A binder for this site on bacterial acylphosphatase must satisfy two kinds of chemistry at once. Two tryptophans and a proline offer rings to pack against, while the helices around them carry both glutamates and arginines. The binder has to cover the nonpolar surface and find suitable partners for charges of either sign, which are costly to take out of water.

The target sequence is: MSGADRPDRIARRIHVKGKVQGVWFRAWTVEQAAELGLDGWVRNRADGSVEAVAAGPADRVEEMIARCRRGSPASRVDSIDVEDTPGVVAQGFTQKPTV

The starting binder, a nanobody (VHH), is: QLQLVESGGGLVQPGGSLRLSCEASGSTLPIRSMAWYRQAPGKQRELVAWISSSGYTLYADSVKGRFTISRDNAKNTVYLQMNSLRPEDTAIYYCAAETRPRGRYFDHWGKGTPVTVSS

This is the structural model for those sequences.
Amino acid sequence: MSGADRPDRIARRIHVKGKVQGVWFRAWTVEQAAELGLDGWVRNRADGSVEAVAAGPADRVEEMIARCRRGSPASRVDSIDVEDTPGVVAQGFTQKPTV
Amino acid sequence: QLQLVESGGGLVQPGGSLRLSCEASGSTLPIRSMAWYRQAPGKQRELVAWISSSGYTLYADSVKGRFTISRDNAKNTVYLQMNSLRPEDTAIYYCAAETRPRGRYFDHWGKGTPVTVSS
């Protein structure tokens, strides 16, 4: 592939609140994103929440959001805020430093 | 309908070892992740070990270095090798399977296999 357009590519910012730090949420997120073929990143925030950006085909991004509502096996997800984002992210899905 | 059947539990002395097995049968649904939980009398059920479909593993802190989860996808079987057993590991051990990526996390559970660690 020559790097041609990727129609239907979207990006969303996902802000996850609850018992979501110290429960392998970030590592779990990376694995789910890789399974879905999504680009982006995940990080802890100082307020105890987890923030992610997921970019790729719309149906795969929506699936990622739905999986985040359930969270990692040890987590308790209390709420999720989702918003559009410009979506300029590197290929691959990685963890970023806590902010 | 998916059935999970645990085996390998029993009575063992402290410091001993047991290997639990959980065989999944009766379903054409793909099995995603699998896990072992345990529940001691008067306590809440707790996650012991988890393994993803790709082999990624997570362990409770209380069992790290002593327990190893593994799976054989050809046999739809998950194992828990339990070494250096302690009396506090006494519990009913349950196998759990995830067949859907959303909804209840583990949507199928075995009936459990009792493990007793005592002198």

All structures here, and all verdicts on whether a mutation helps, harms or leaves binding alone, come from computation rather than measurement. Residues are numbered sequentially along each chain, not by an antibody scheme.

In the starting model, all three of the binder's complementarity-determining loops reach the target. In CDR1, Arg32 forms a salt bridge with target Glu35, although it also lies near the like charge of target Arg67. In CDR2, Trp50 rests on target Pro73, Leu58 on target Trp24, and Tyr56 on target Ala27 and Glu31, while Ser52 hydrogen-bonds to that glutamate. CDR3 gathers around target Arg70, which pairs with binder Glu98, and sets Tyr105 and Phe106 against target Pro73. This design is the first lead, and each variant is made from, and compared with, the current lead.

The double mutation P101D/G103P, in CDR3, is predicted to weaken binding greatly. In the lead, the backbone of binder Pro101 hydrogen-bonds to target Arg70, and Gly103 only grazes that residue. The variant cannot be placed on the target with confidence, so its contacts are unknown. Removing one proline and adding another could reshape the loop, but the two effects cannot be separated here. The starting design remains the lead.

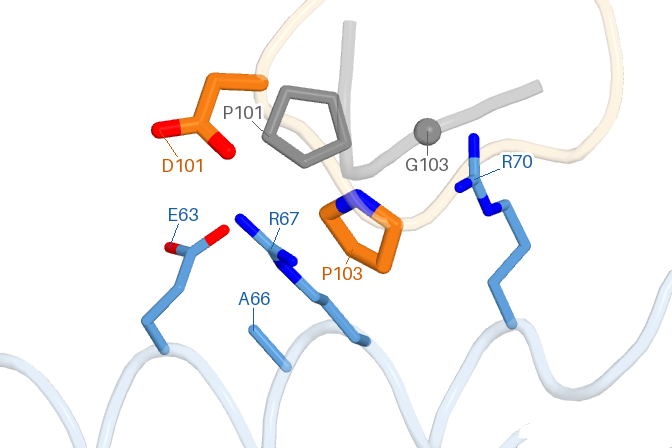
P101D/G103P is laid onto the earlier design's pose near target Glu63, Ala66, Arg67 and Arg70, with old side chains in gray, new ones in orange and target residues in blue. Throughout, dashed lines are the polar contacts of just the one model drawn; a bond that most other predictions lack is treated as absent in the text.

With G103S alone, the nanobody is far less likely to bind, by the model. Again no reliable pose emerges, and the mutation is dropped. Since binder Gly103 has so little contact with target Arg70, its value probably lies in loop geometry: glycine can adopt backbone angles and fit spaces that neither serine nor proline manages easily.

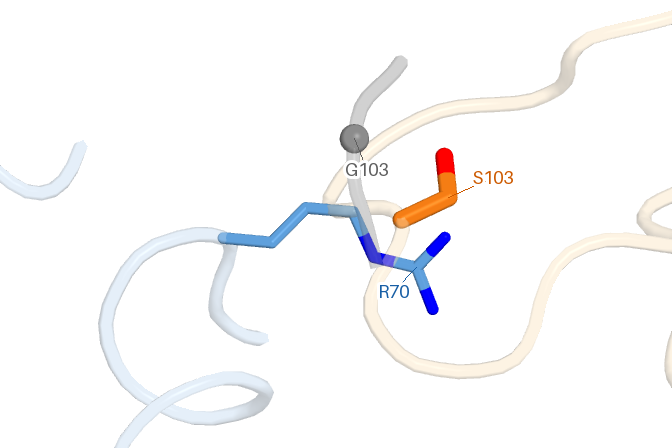
G103S is superimposed on the earlier design's pose, beside target Arg70.

R100S, also in CDR3, is predicted to strengthen binding. The hydrogen bond from binder position 100 to target Arg70 uses the backbone, so serine keeps it, and binder Trp50 gains packing against target Trp24. Shedding a long, positive side chain that has no partner may let the binder settle more comfortably against an arginine-bearing surface. This variant becomes the current lead.

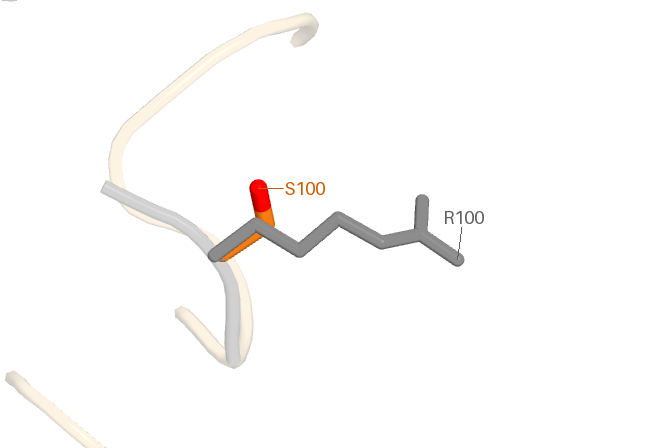
R100S is shown in close-up, with no target residue near enough to be drawn.

The CDR2 mutation Y59I is predicted to be tolerated, leaving binding about the same. Binder Tyr59 makes a backbone hydrogen bond to target Trp24, whereas isoleucine merely brushes that residue, and binder Trp50 loses its packing on target Trp24 and Glu31. These contacts appear to be dispensable, but with no advantage the mutation is not kept.

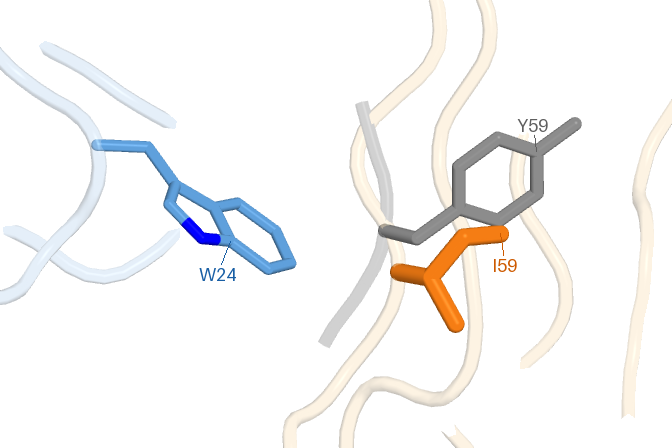
Y59I is shown next to target Trp24.

R102N, in CDR3, is predicted to diminish binding. Binder Arg102 forms a salt bridge with target Glu63 and lies against target Ala66. The shorter, neutral asparagine keeps only a hydrogen bond to the glutamate, and the contact of binder Trp50 with target Trp24 also goes. Both the charge and the reach of arginine seem useful here, and the lead retains it.

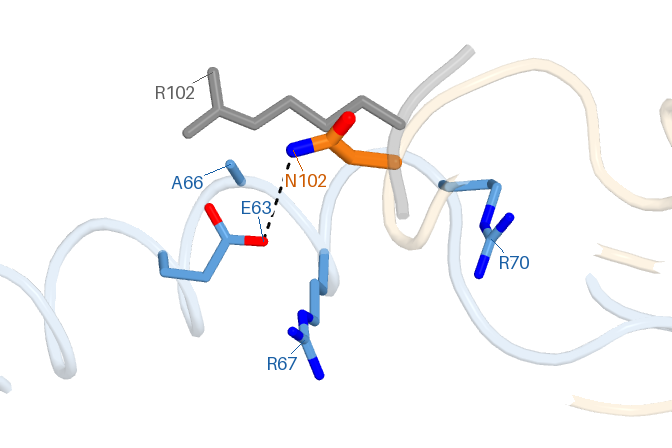
R102N appears with target Glu63, Ala66, Arg67 and Arg70.

Together, the CDR2 mutations Y56M/Y59A are predicted to stabilize the complex. In the current lead, binder Tyr56 packs only on target Glu31, while the flexible methionine covers Ala27 as well. Binder Ala59 has no persistent target contact, so the backbone bond to Trp24 disappears. Elsewhere, binder Arg32 gains a hydrogen bond to target Gln32, framework Leu47 leaves target Trp24 and Pro73, and binder Trp50 leaves Trp24. A better fit along the helix may outweigh these losses, but neither mutation can be credited alone. Both are carried forward.

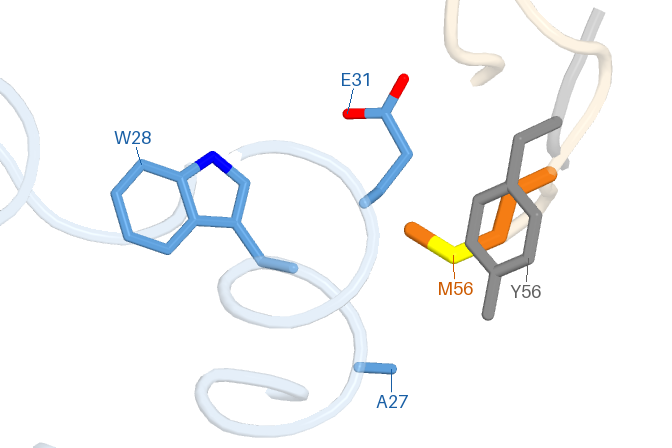
Y56M is shown against target Ala27, Trp28 and Glu31.

R32S/F106L, which alters CDR1 and CDR3, is predicted to be severely damaging. In the lead, binder Arg32 engages target Gln32 and Glu35, and binder Phe106 rests on target Pro73. The model finds no dependable placement for the variant. Serine cannot form a salt bridge and leucine lacks an aromatic face, so either or both could be responsible. Neither is kept.

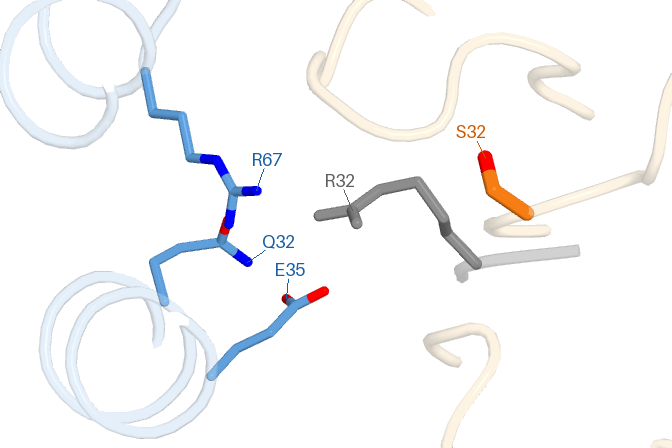
R32S is shown with target Gln32, Glu35 and Arg67.

A large drop in binding is predicted for P101E. Binder Pro101 now packs on target Arg67 besides making its backbone bond to Arg70. Glutamate trades these contacts for a salt bridge with Arg67, but brings its charge close to target Glu63. Binder Arg32 also loses its bond to target Gln32, and binder Arg102 its packing on target Ala66. On a surface of mixed charge, a new ion pair can come with a new repulsion, and the loop may also miss the rigidity of proline. The lead is unchanged.

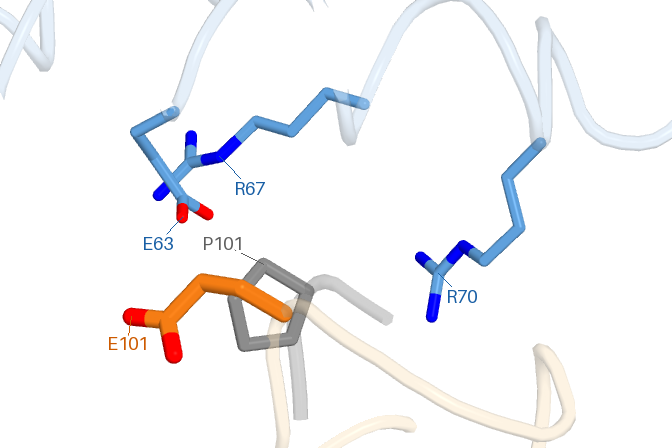
P101E is drawn among target Glu63, Arg67 and Arg70.

R32P, in CDR1, is predicted to destabilize the complex greatly. Proline makes no lasting contact with the target, so the links to target Gln32 and Glu35 are gone. Binder Gly103 gains a backbone hydrogen bond to target Arg70, and binder Tyr105 bonds to the backbone of target Gly71. Apparently neither these gains nor relief from the like charge of target Arg67 makes up the loss, and Arg32 stays.

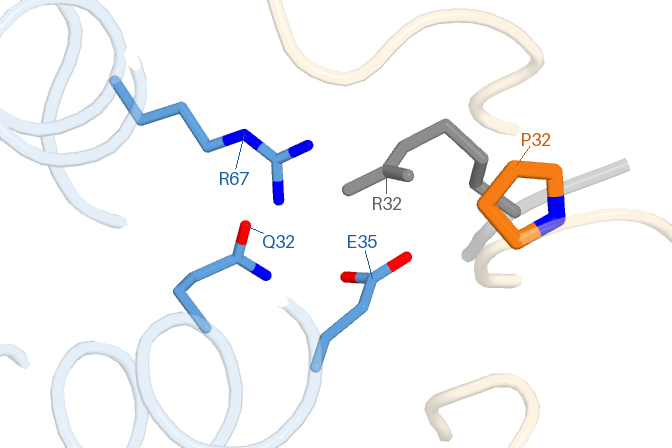
R32P is seen beside target Gln32, Glu35 and Arg67.

The CDR3 variant F106V is less likely to bind, by the model. Aromatic faces pack well on proline rings, as binder Phe106 does on target Pro73, and valine seems too short to hold that contact. Binder Trp50 also loses packing on target Trp28, while binder Tyr105 gains packing and a hydrogen bond at target Gly71. The lead keeps phenylalanine.

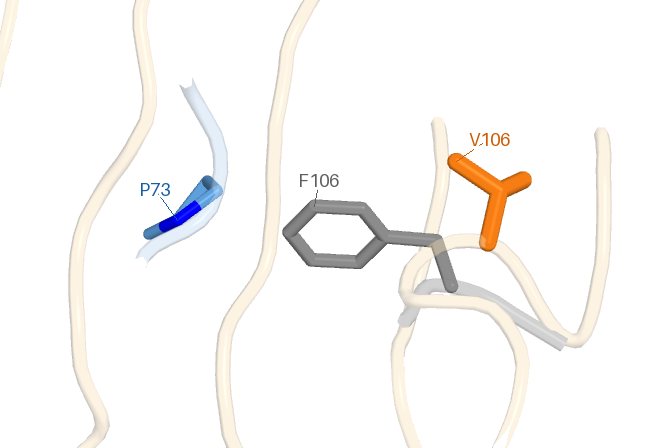
F106V is shown with target Pro73.

L58Q/Y105E, spanning CDR2 and CDR3, is predicted to diminish binding sharply. In the lead, binder Leu58 lies on target Trp24, and binder Tyr105 hydrogen-bonds to target Trp28 while packing on Arg70, Ser72 and Pro73. No trustworthy pose is obtained for the variant. Putting polar side chains at two packing positions plausibly costs much of the nonpolar contact, though the share of each is unknown. The pair is set aside.

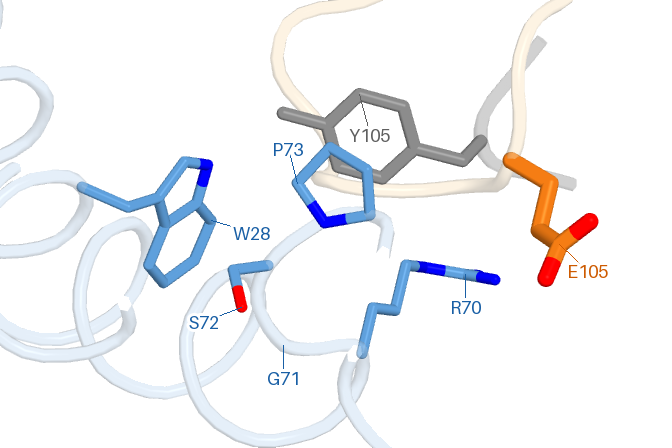
Y105E is shown with target Trp28, Arg70, Gly71, Ser72 and Pro73.

For R32N/Y105Q, the prediction is much weaker binding. Binder Asn32 scarcely reaches target Glu35, where arginine makes a salt bridge. Binder Gln105 still packs on target Arg70 and Pro73, but lacks the tyrosine's bond to Trp28 and contact with Ser72. Binder Leu47 regains target Trp24. Both mutated positions lose interactions, so the result cannot be assigned to one, and the lead stands.

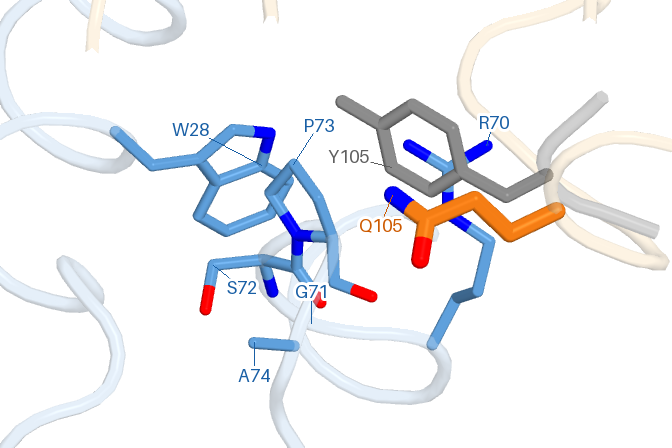
Y105Q appears beside target Trp28 and the stretch from Arg70 to Ala74.

L58Y, in CDR2, is predicted to boost binding. Leucine touches only target Trp24, whereas tyrosine spans Trp24 and Ala27, and binder Met56 gives up its own contact with that alanine. The larger side chain may suit this surface, where a tryptophan lies beside a partly polar helix. Tyr58 joins the current lead.

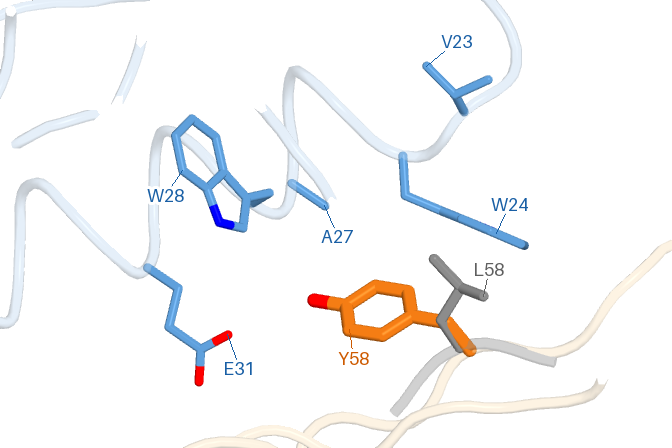
L58Y is shown with target Val23, Trp24, Ala27, Trp28 and Glu31.

Y58F, which removes just the hydroxyl from that tyrosine, is predicted to weaken binding. Phenylalanine packs on the same target residues, Trp24 and Ala27, although binder Trp50 loses contact with target Trp28. The packing at position 58 therefore does not explain the result. The hydroxyl seems to matter, perhaps through a polar interaction with nearby target Glu31, and tyrosine is retained.

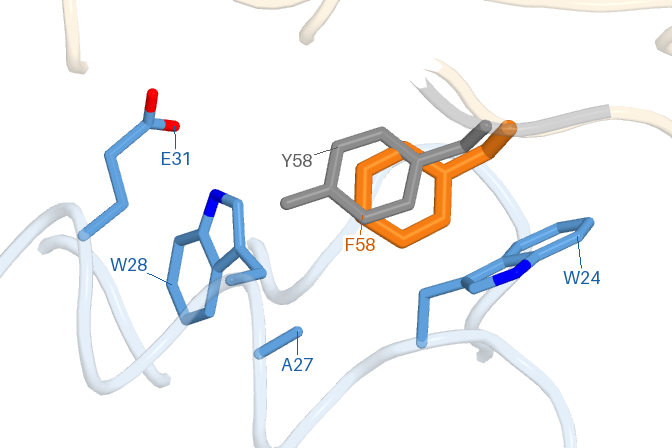
Y58F is drawn with target Trp24, Ala27, Trp28 and Glu31.

The CDR1 mutation R32K is predicted to be highly damaging. Lysine keeps the salt bridge with target Glu35 and remains near target Arg67, but loses the hydrogen bond to target Gln32. Binder Met56 regains target Ala27. Positive charge alone appears insufficient, and the flat guanidinium group of arginine may be needed to engage two partners at once, though the penalty is larger than the contacts would suggest. The lead keeps Arg32.

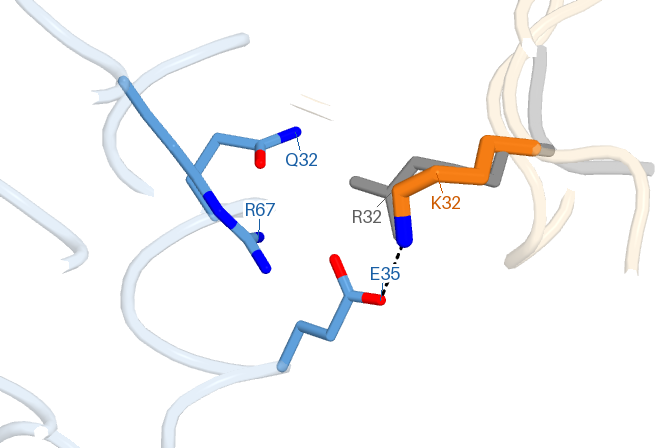
R32K is shown near target Gln32, Glu35 and Arg67.

M56R, in CDR2, is predicted to be advantageous. Methionine packs on target Glu31, and arginine preserves that packing while adding a salt bridge to the same residue. Its aliphatic stem can probably do the work of methionine while its charged tip meets the carboxylate. This variant becomes the lead.

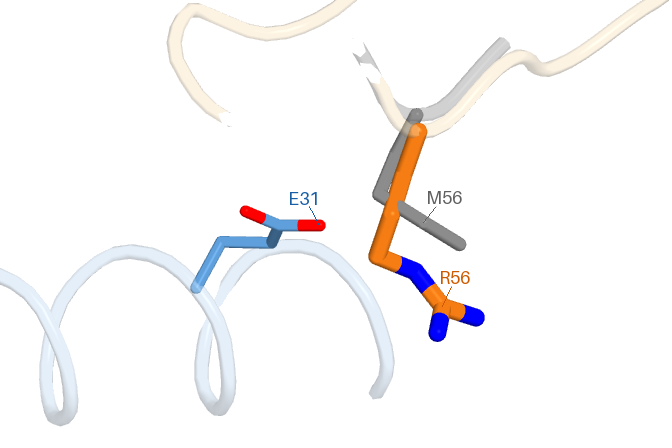
M56R is shown with target Glu31.

The best design of the series thus carries Y56R/L58Y/Y59A/R100S and is predicted to bind far more strongly than the start. In its confidently modelled interface, binder Ser52, Ser54 and Tyr58 all hydrogen-bond to target Glu31, which supports the suggested role of the tyrosine hydroxyl.

Its sequence is: QLQLVESGGGLVQPGGSLRLSCEASGSTLPIRSMAWYRQAPGKQRELVAWISSSGRTYAADSVKGRFTISRDNAKNTVYLQMNSLRPEDTAIYYCAAETSPRGRYFDHWGKGTPVTVSS

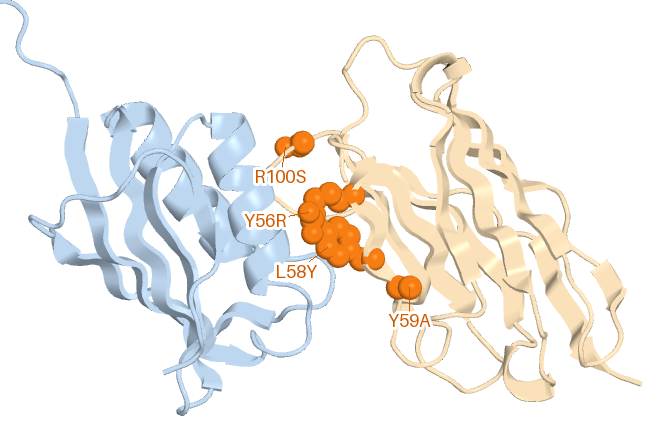
The whole final complex is shown with the target in pale blue, the binder in pale orange and the side chains that differ from the start as orange spheres.

For this target, the predictions favor a binder that meets each of the glutamates it contacts with an arginine: binder Arg32 for target Glu35 and neighboring Gln32, Arg56 for target Glu31, and Arg102 for target Glu63. They favor aromatic side chains over the target's rings, with binder Tyr58 on Trp24 and binder Phe106 on Pro73. Binder Trp50 and Tyr105 complete that patch and Glu98 pairs with target Arg70, although none of these three is tested alone. In CDR3, which also holds Arg70 through its backbone, the model prefers Pro101, Gly103 and a small serine at position 100, while position 59 in CDR2 appears permissive. The changes to avoid, by these predictions, are replacing Arg32 even with lysine, disturbing the proline and glycine of CDR3, placing an acid near target Glu63, shortening the side chains at positions 102 and 106, and removing the hydroxyl of Tyr58.